Substitutions in a minibinder against a Mycena kentingensis glycopeptide

The surface covered by the binder, on a glycopeptide from Mycena kentingensis, consisted of largely polar strands bordered by loops and a short helical segment. The binder was a helical minibinder of 71 residues. Every structure and outcome described here came from computation, and none from an assay.

Target sequence: MASLLIPILLLAARTAFAETHTITFVNNCGAGSIPQLIHGDSVLSTGQPYTVQGKFPNARAYLQQGTKCLFNGENCTVVEITLQNATPGVGDGSSVNLSLIPPLAYNVKTSFRYTKGCSSGATCGDPNCNTAFHISTDTFTQVACQEPDNSIEITFC

Starting binder sequence: DDDDFDEDGPEAAYYAGKRLRKVFQASQQGVPKDSEPFQRAVARFRRAAARVPDEEERRAFLEVLEEILAA

Predicted structure:
Amino acid sequence: MASLLIPILLLAARTAFAETHTITFVNNCGAGSIPQLIHGDSVLSTGQPYTVQGKFPNARAYLQQGTKCLFNGENCTVVEITLQNATPGVGDGSSVNLSLIPPLAYNVKTSFRYTKGCSSGATCGDPNCNTAFHISTDTFTQVACQEPDNSIEITFC
Amino acid sequence: DDDDFDEDGPEAAYYAGKRLRKVFQASQQGVPKDSEPFQRAVARFRRAAARVPDEEERRAFLEVLEEILAA
């Protein structure tokens, strides 16, 4: 009497883990302001959660207020975003930072935080914050995360 | 990788420096400075910084490298 049923797990199709990252937004800056998530020449989000499969390098996020920002976030505070899974032992994982390098400029308090994998982040609350790049040679403003499949939340105001 | 646009100029040095800082932060969690990944990131950044045409900008990037190595 084989009373043990074959485990259902043996019948389940097992997909390989797909690298995934999610970007979410919290906009406390009031009506008429619109988050922008930019990758290359595309707007990927105007405030809705965005999930990507695979590497997500060189994205930008900012808050549009009327016509203040140009397409790449010029005149506005920018979150520079690279989300990617690390090669074990290499340190080539995700990195996120705030930037005010001209032609970028402070418009609103902007924060980010990893919400999966890590819990670190940064906030720039004024034009002279020390948490954003002001010139390309600034140091220690990047926030890295080597945990796989990490995600971030971006908060305006 | 995400920072191989132009092998010349300050943009290449900017992205190579961001790559090095990422690996440096990992070194504080177990990737030693004498490891191949760290040394490869150092070499890439040094090469990109040395190719910055403007002397003042080039010096500023190489000072970033010195600061990272000293930390």

In the starting model, the binder's first helix lay against the target's strands and neighboring loops, its second helix reached target V90, and its third met target S136, T137, T139 and F140. Each variant was made from the running best, initially this starting design, and compared with it. All substitutions were in the binder.

The first variant, Q25Y, replaced a first-helix glutamine that hydrogen-bonded to the backbone of target Q142 and A144. It ranked about level with the start and was not kept. In a shifted pose, the tyrosine lay along target G91 to S95 and bonded to the S94 backbone and Q146, while binder Y14 lost its bond to target E80. Gains and losses may have offset each other.

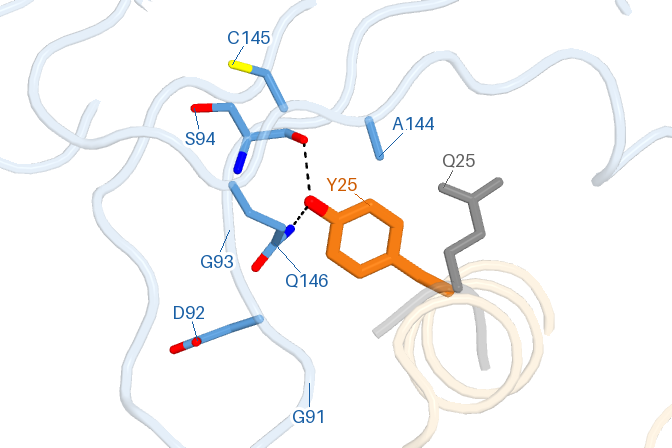
Q25Y near target G91, S94, A144 and Q146, with the old side chain in gray, the new one in orange and target residues in blue. Dashes in these pictures mark polar contacts in a single prediction; only those that persist from model to model count as bonds in the text.

R21A shortened a first-helix arginine that rested against target T139 and Q142. The substitution was computed to be unfavorable. The variant could not be placed reliably, but alanine was probably too short to reach the surface that arginine had covered.

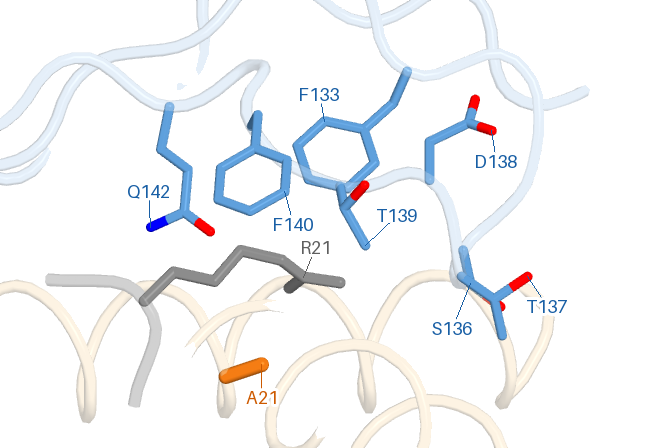
R21A, overlaid on the earlier pose, near target F133, T139 and Q142.

Y14Q and R21Y together changed that arginine and a first-helix tyrosine that bonded to target E80 and touched I101, F133 and S136. The pair ranked lower than the start. No dependable pose emerged, and the cost could have come from removing one ring, introducing the other, or both.

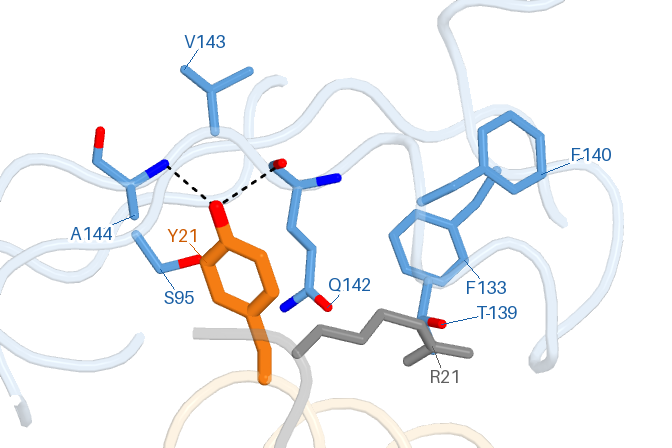
R21Y with target S95, F133, T139 and Q142.

A26K altered a first-helix alanine beside target Q146, and its companion E67Y altered a third-helix glutamate against target F140. This combination was predicted to diminish binding. Both side chains became larger, but the pose was too uncertain to show whether crowding was responsible.

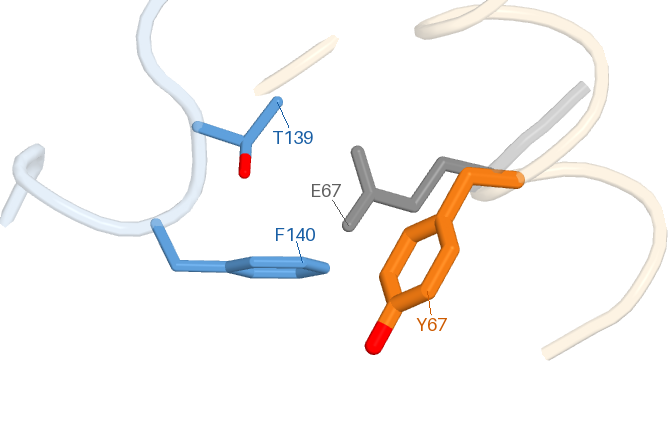
E67Y, overlaid on the earlier pose, beside target T139 and F140.

F5Y added a hydroxyl to a binder loop residue that had no consistent contact with the target. The modelled interface improved, and this variant became the running best. The tyrosine made no consistent contact either, so the contacts did not explain the gain.

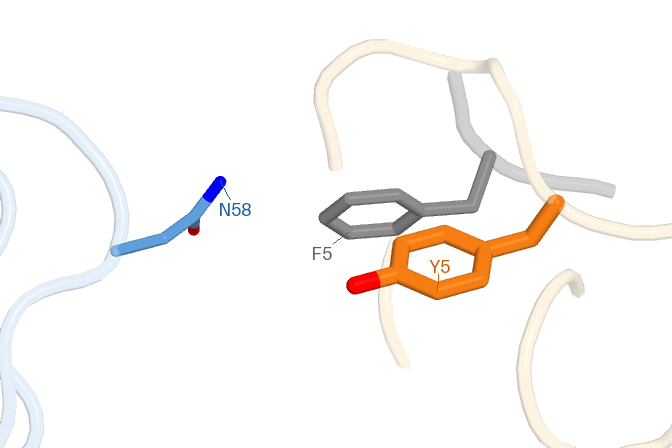
F5Y and target N58.

R21Q replaced the arginine, which now bonded to the backbone of target D138 as well as touching T139 and Q142. The ranking was essentially unchanged, and the substitution was not retained. Glutamine stayed against target T139 and bonded to the F140 backbone, while binder E67 gained contacts with both. Set beside the alanine result, this suggested that reach and hydrogen bonding mattered more here than positive charge.

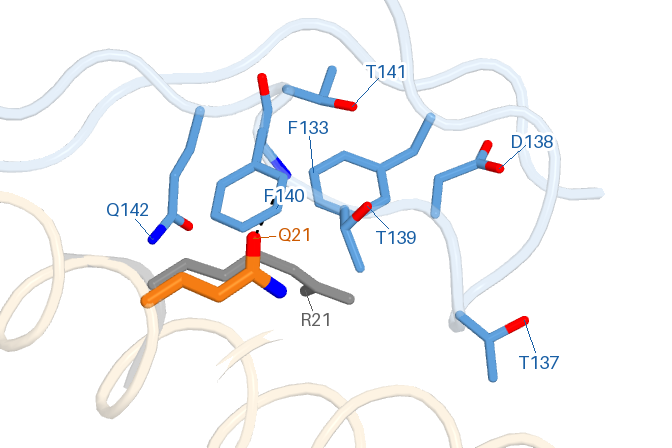
R21Q among target D138, T139, F140 and Q142.

Q29L in the first helix and A41K in the second changed two residues that lacked stable target contacts. Together they were predicted to boost binding greatly, and both entered the running best. Leucine settled against target G91 and Q146, and lysine hydrogen-bonded to the backbone of target V90. The pose shifted, bringing binder K18 to target N58 and binder L20 to target T137 and T139, while binder Y14 left target I101, F133 and S136. A new hold on the target loop around V90 plausibly contributed, although neither substitution was tested alone.

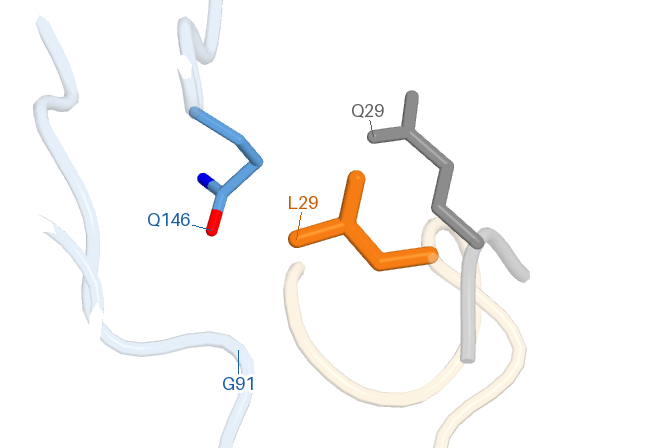
Q29L beside target G91 and Q146, with the old binder overlaid on the new pose.

R21H was next paired with A26E. In the shifted pose, binder R21 formed a salt bridge with target E80, bonded to N97 and touched F133 and Q142, whereas binder A26 only grazed target V90 and G91. The modelled interface deteriorated sharply, leaving no trustworthy pose. Histidine may have lacked the necessary reach, or glutamate may have fitted poorly beside a loop carrying the acidic target D92.

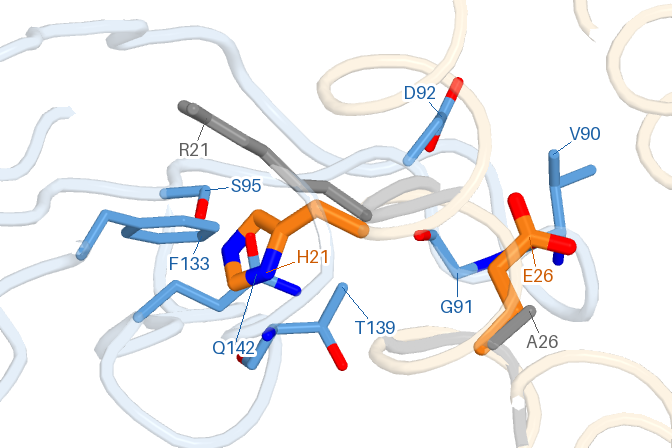
R21H and A26E, overlaid on the earlier pose, with target V90, G91, D92, F133 and Q142.

Q25A and A26I changed the same alanine and its neighbor, a glutamine that bonded to target S95 and the G91 backbone and lay against A144. This variant ranked far lower. Isoleucine met target G91, but the new alanine only brushed Q142, and binder R21 traded target E80 and N97 for the backbone of S136 and D138. Loss of the glutamine's hydrogen bonds was a plausible cause, inseparable here from the added bulk at position 26.

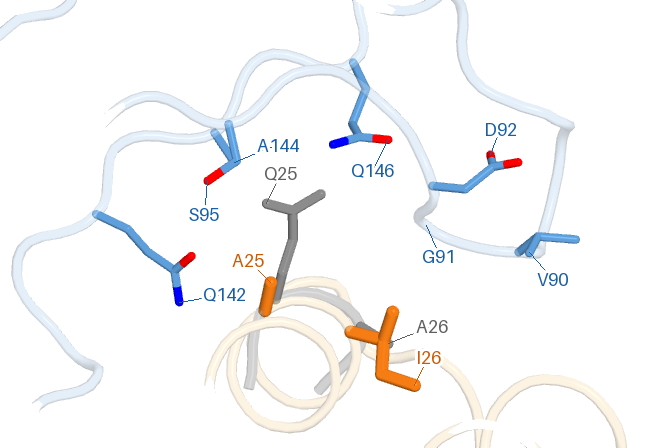
Q25A and A26I near target V90, G91, S95, Q142 and A144.

F24T replaced a first-helix phenylalanine lying on target T139 and F140, while A26Y enlarged the alanine near target V90 and G91. The pair was computed to be strongly unfavorable. Threonine kept both neighbors and bonded to target T139, and tyrosine covered target V90 to D92. However, binder L20 lost target T137, and binder R21 again left E80 and N97. A large residue at position 26 may have displaced the helix despite adding local contact.

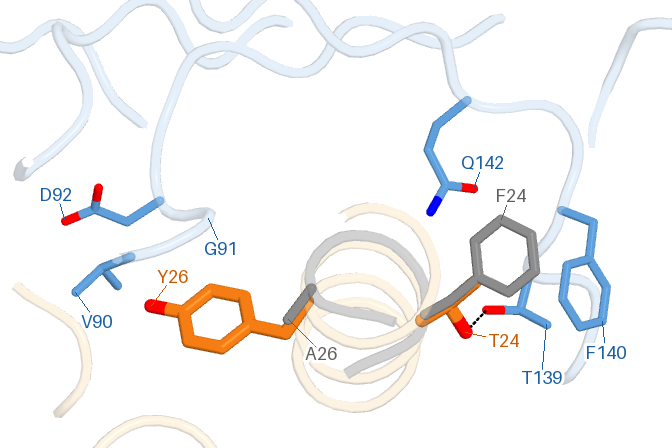
F24T and A26Y with target V90, G91, D92, T139 and F140.

Another variant combined K18E, L29I, P37G and A60N across all three helices. The lysine had bonded to target N58, the leucine had met G91 and Q146, the proline had rested on V90, and the alanine had grazed T137. These changes were expected to hurt considerably. Without a credible pose the cause stayed open, though a new negative charge near target E80 and a flexible glycine in the second helix were both candidates.

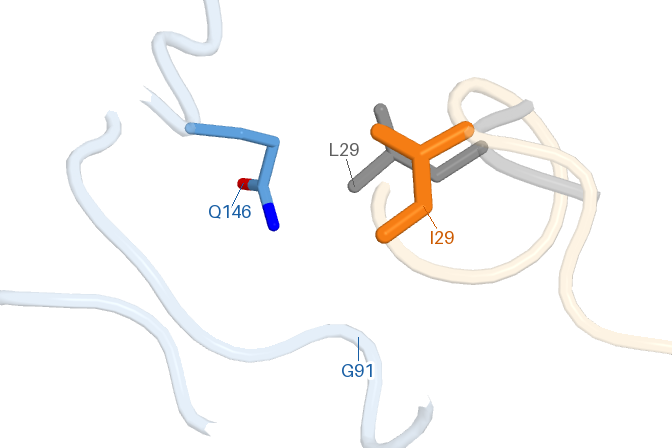
L29I next to target G91 and Q146.

G17H, L20A, R21M and Q25A all fell in the first helix. The glycine had skimmed target S136, the leucine had covered T137 and T139, and the arginine and glutamine had bonded to target residues including E80, N97 and S95. Predicted binding diminished greatly. Histidine gained bonds to target E80 and the S136 backbone, and methionine still touched F133 and Q142, but its side chain made no polar contacts and both alanines scarcely reached the target. These losses apparently outweighed anything histidine added.

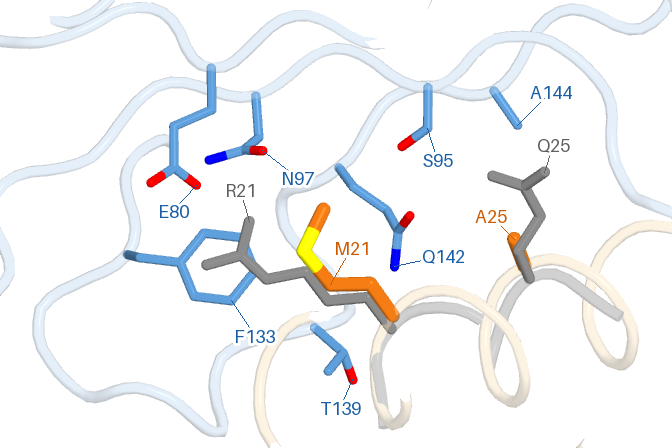
R21M and Q25A with target E80, S95, N97, F133, Q142 and A144.

F24N and V31T put polar residues in place of the phenylalanine on target T139 and F140 and a loop valine on target G89 and V90. The computed effect was roughly neutral, and the running best stood. Asparagine had no persistent contact, and threonine only brushed target G89. Because the binder adopted a different pose, this did not show that the old contacts were dispensable in the previous one.

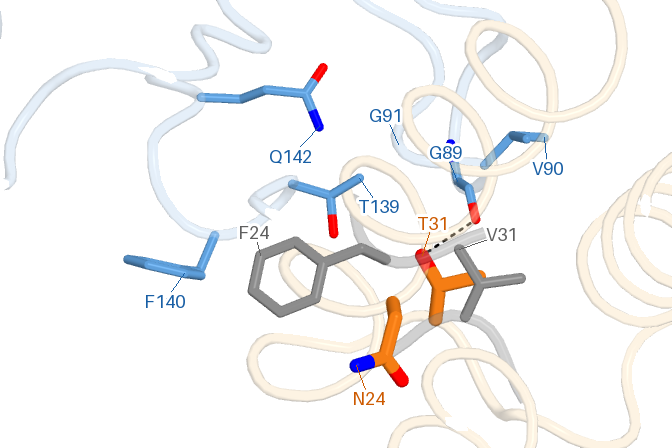
V31T and F24N near target G89, V90, T139 and F140.

L20Y, R21K, L29Y and A60S changed, respectively, the leucine on target T137 and T139, the arginine paired with E80, the leucine on G91 and Q146, and the alanine near T137. The modelled interface deteriorated markedly. Lysine reproduced the arginine's contacts, and serine remained marginal. Binder Y20 touched only target T137, Y29 lay on target A144 and Q146, and binder Q25 and V31 lost target S95 and G89, respectively. The bulky rings may have disturbed the fit; preserving the salt bridge was not sufficient.

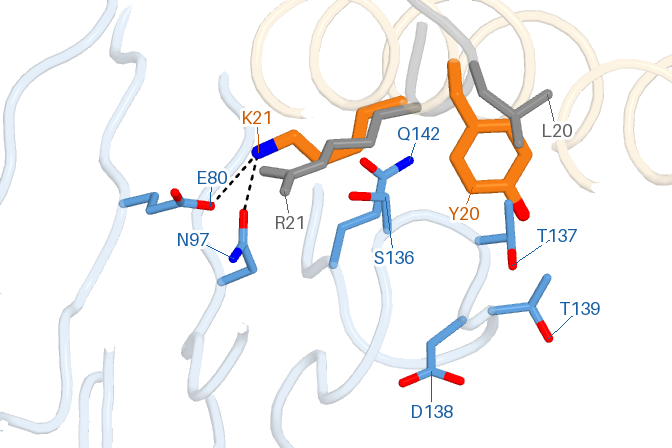
R21K and L20Y with target E80, N97, T137, T139 and Q142.

Q25E placed a charge on the residue that bonded to target S95 and the G91 backbone. It made little difference to predicted binding and was not carried forward. Glutamate retained target S95 and A144, suggesting that a polar side chain of similar size could serve. Binder R21 left target E80 and N97 for the backbone of S136 and D138, so that rearrangement alone probably did not explain the earlier declines in which it appeared.

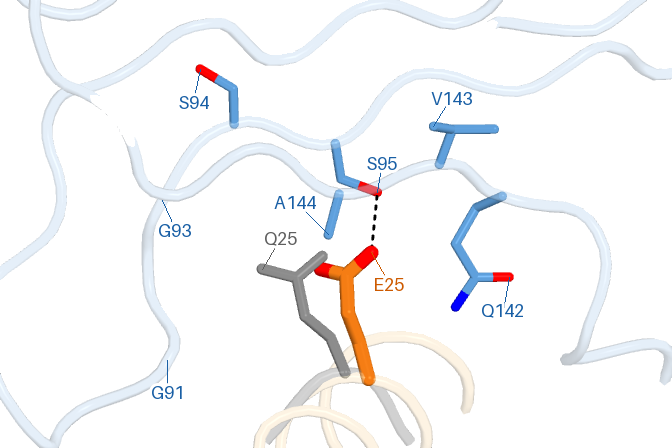
Q25E among target G91, S95 and A144.

Y14R and L20Q replaced a tyrosine now bonded to target R60 and E80 and the leucine covering target T137 and T139. The variant ranked far below the running best, and its placement was unresolved. Repulsion between the new arginine and target R60, or loss of nonpolar contact with the threonines, might have been responsible.

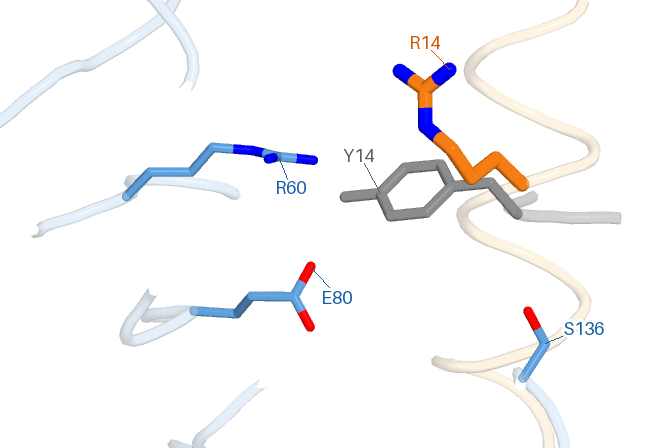
Y14R, overlaid on the earlier pose, near target R60, E80 and S136.

R21Q, F24H, L29Q and F61L were introduced together. The arginine had engaged target E80 and N97, binder F24 had covered target T139 and F140, the leucine had met G91 and Q146, and binder F61 in the third helix had touched target S136 and T137. The set was computed to be favorable and became the running best. Binder Q21 bonded to target S95 and N97, H24 to target T139, and Q29 to target Q146, while L61 kept the phenylalanine's neighbors. Binder K18 left target N58 to take over the salt bridge with E80 and bond to N97. Better matching of polar groups probably helped, but no single substitution could be credited.

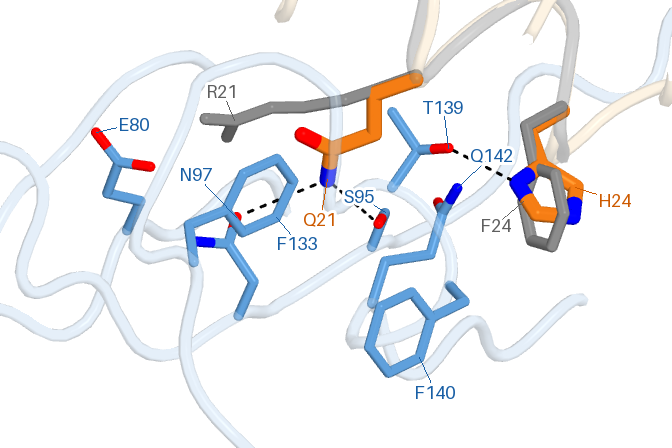
R21Q and F24H with target E80, S95, N97, T139 and F140.

Q21E and Q29H changed the glutamine bonded to target S95 and N97 and the one bonded to target Q146. The pair was expected to hurt substantially. Histidine preserved the Q146 contact, whereas glutamate stayed against target F133, T139 and Q142 but lost the bonds to S95 and N97. Binder Y5 also lost a bond to target N58. Position 21 was the likelier cause, since glutamate lacks glutamine's amide donor and would bring negative charge near target E80.

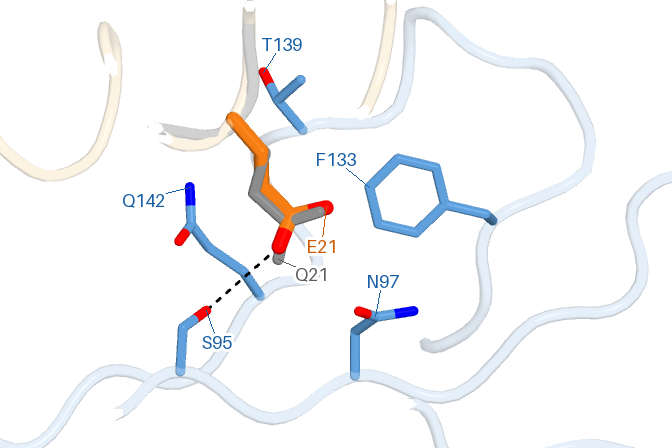
Q21E among target S95, N97, F133, T139 and Q142.

The best design overall carried F5Y, R21Q, F24H, A41K and F61L, with position 29 returned to its original glutamine. It ranked far higher than the start, and its interface was predicted with confidence.

Final binder sequence: DDDDYDEDGPEAAYYAGKRLQKVHQASQQGVPKDSEPFQRKVARFRRAAARVPDEEERRALLEVLEEILAA

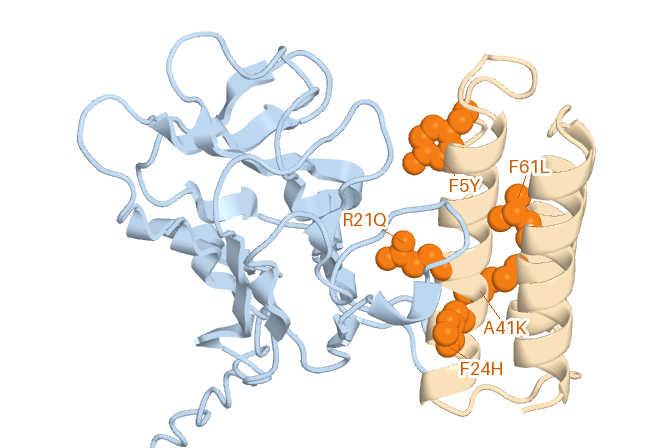
The final complex, with the target in pale blue, the binder in pale orange and side chains that differ from the start as orange spheres.

Taken together, the predictions favored a first helix that offered hydrogen-bonding side chains to this polar surface. At its center, binder position 21 suited glutamine or arginine, both able to lie against target F133 and Q142 while donating hydrogen bonds. In the best model, binder K18 paired with target E80, Y14 bonded to target R60 and E80, and H24 supplied a polar ring against target T139 and F140. Binder position 25 accepted glutamine, glutamate or tyrosine, each long enough to reach the target strand at S94 and S95, and position 29 met target Q146 with glutamine or leucine. Around this center, binder V31, P37 and K41 held the target loop at V90, while the aliphatic L20, L61 and V64 covered target S136, T137 and T139. Tyrosine was preferred to phenylalanine at binder position 5, although its bond to target N58 appeared only later.

The predictions disfavored alanine at binder position 21. With less certainty, because the substitutions came in combinations, they also argued against glutamate or aromatic residues there, alanine at 25, larger residues at 26, an acidic residue at 18, and the tested replacements of Y14 and L20. Added contacts at one position were often not enough when other parts of the binder lost theirs.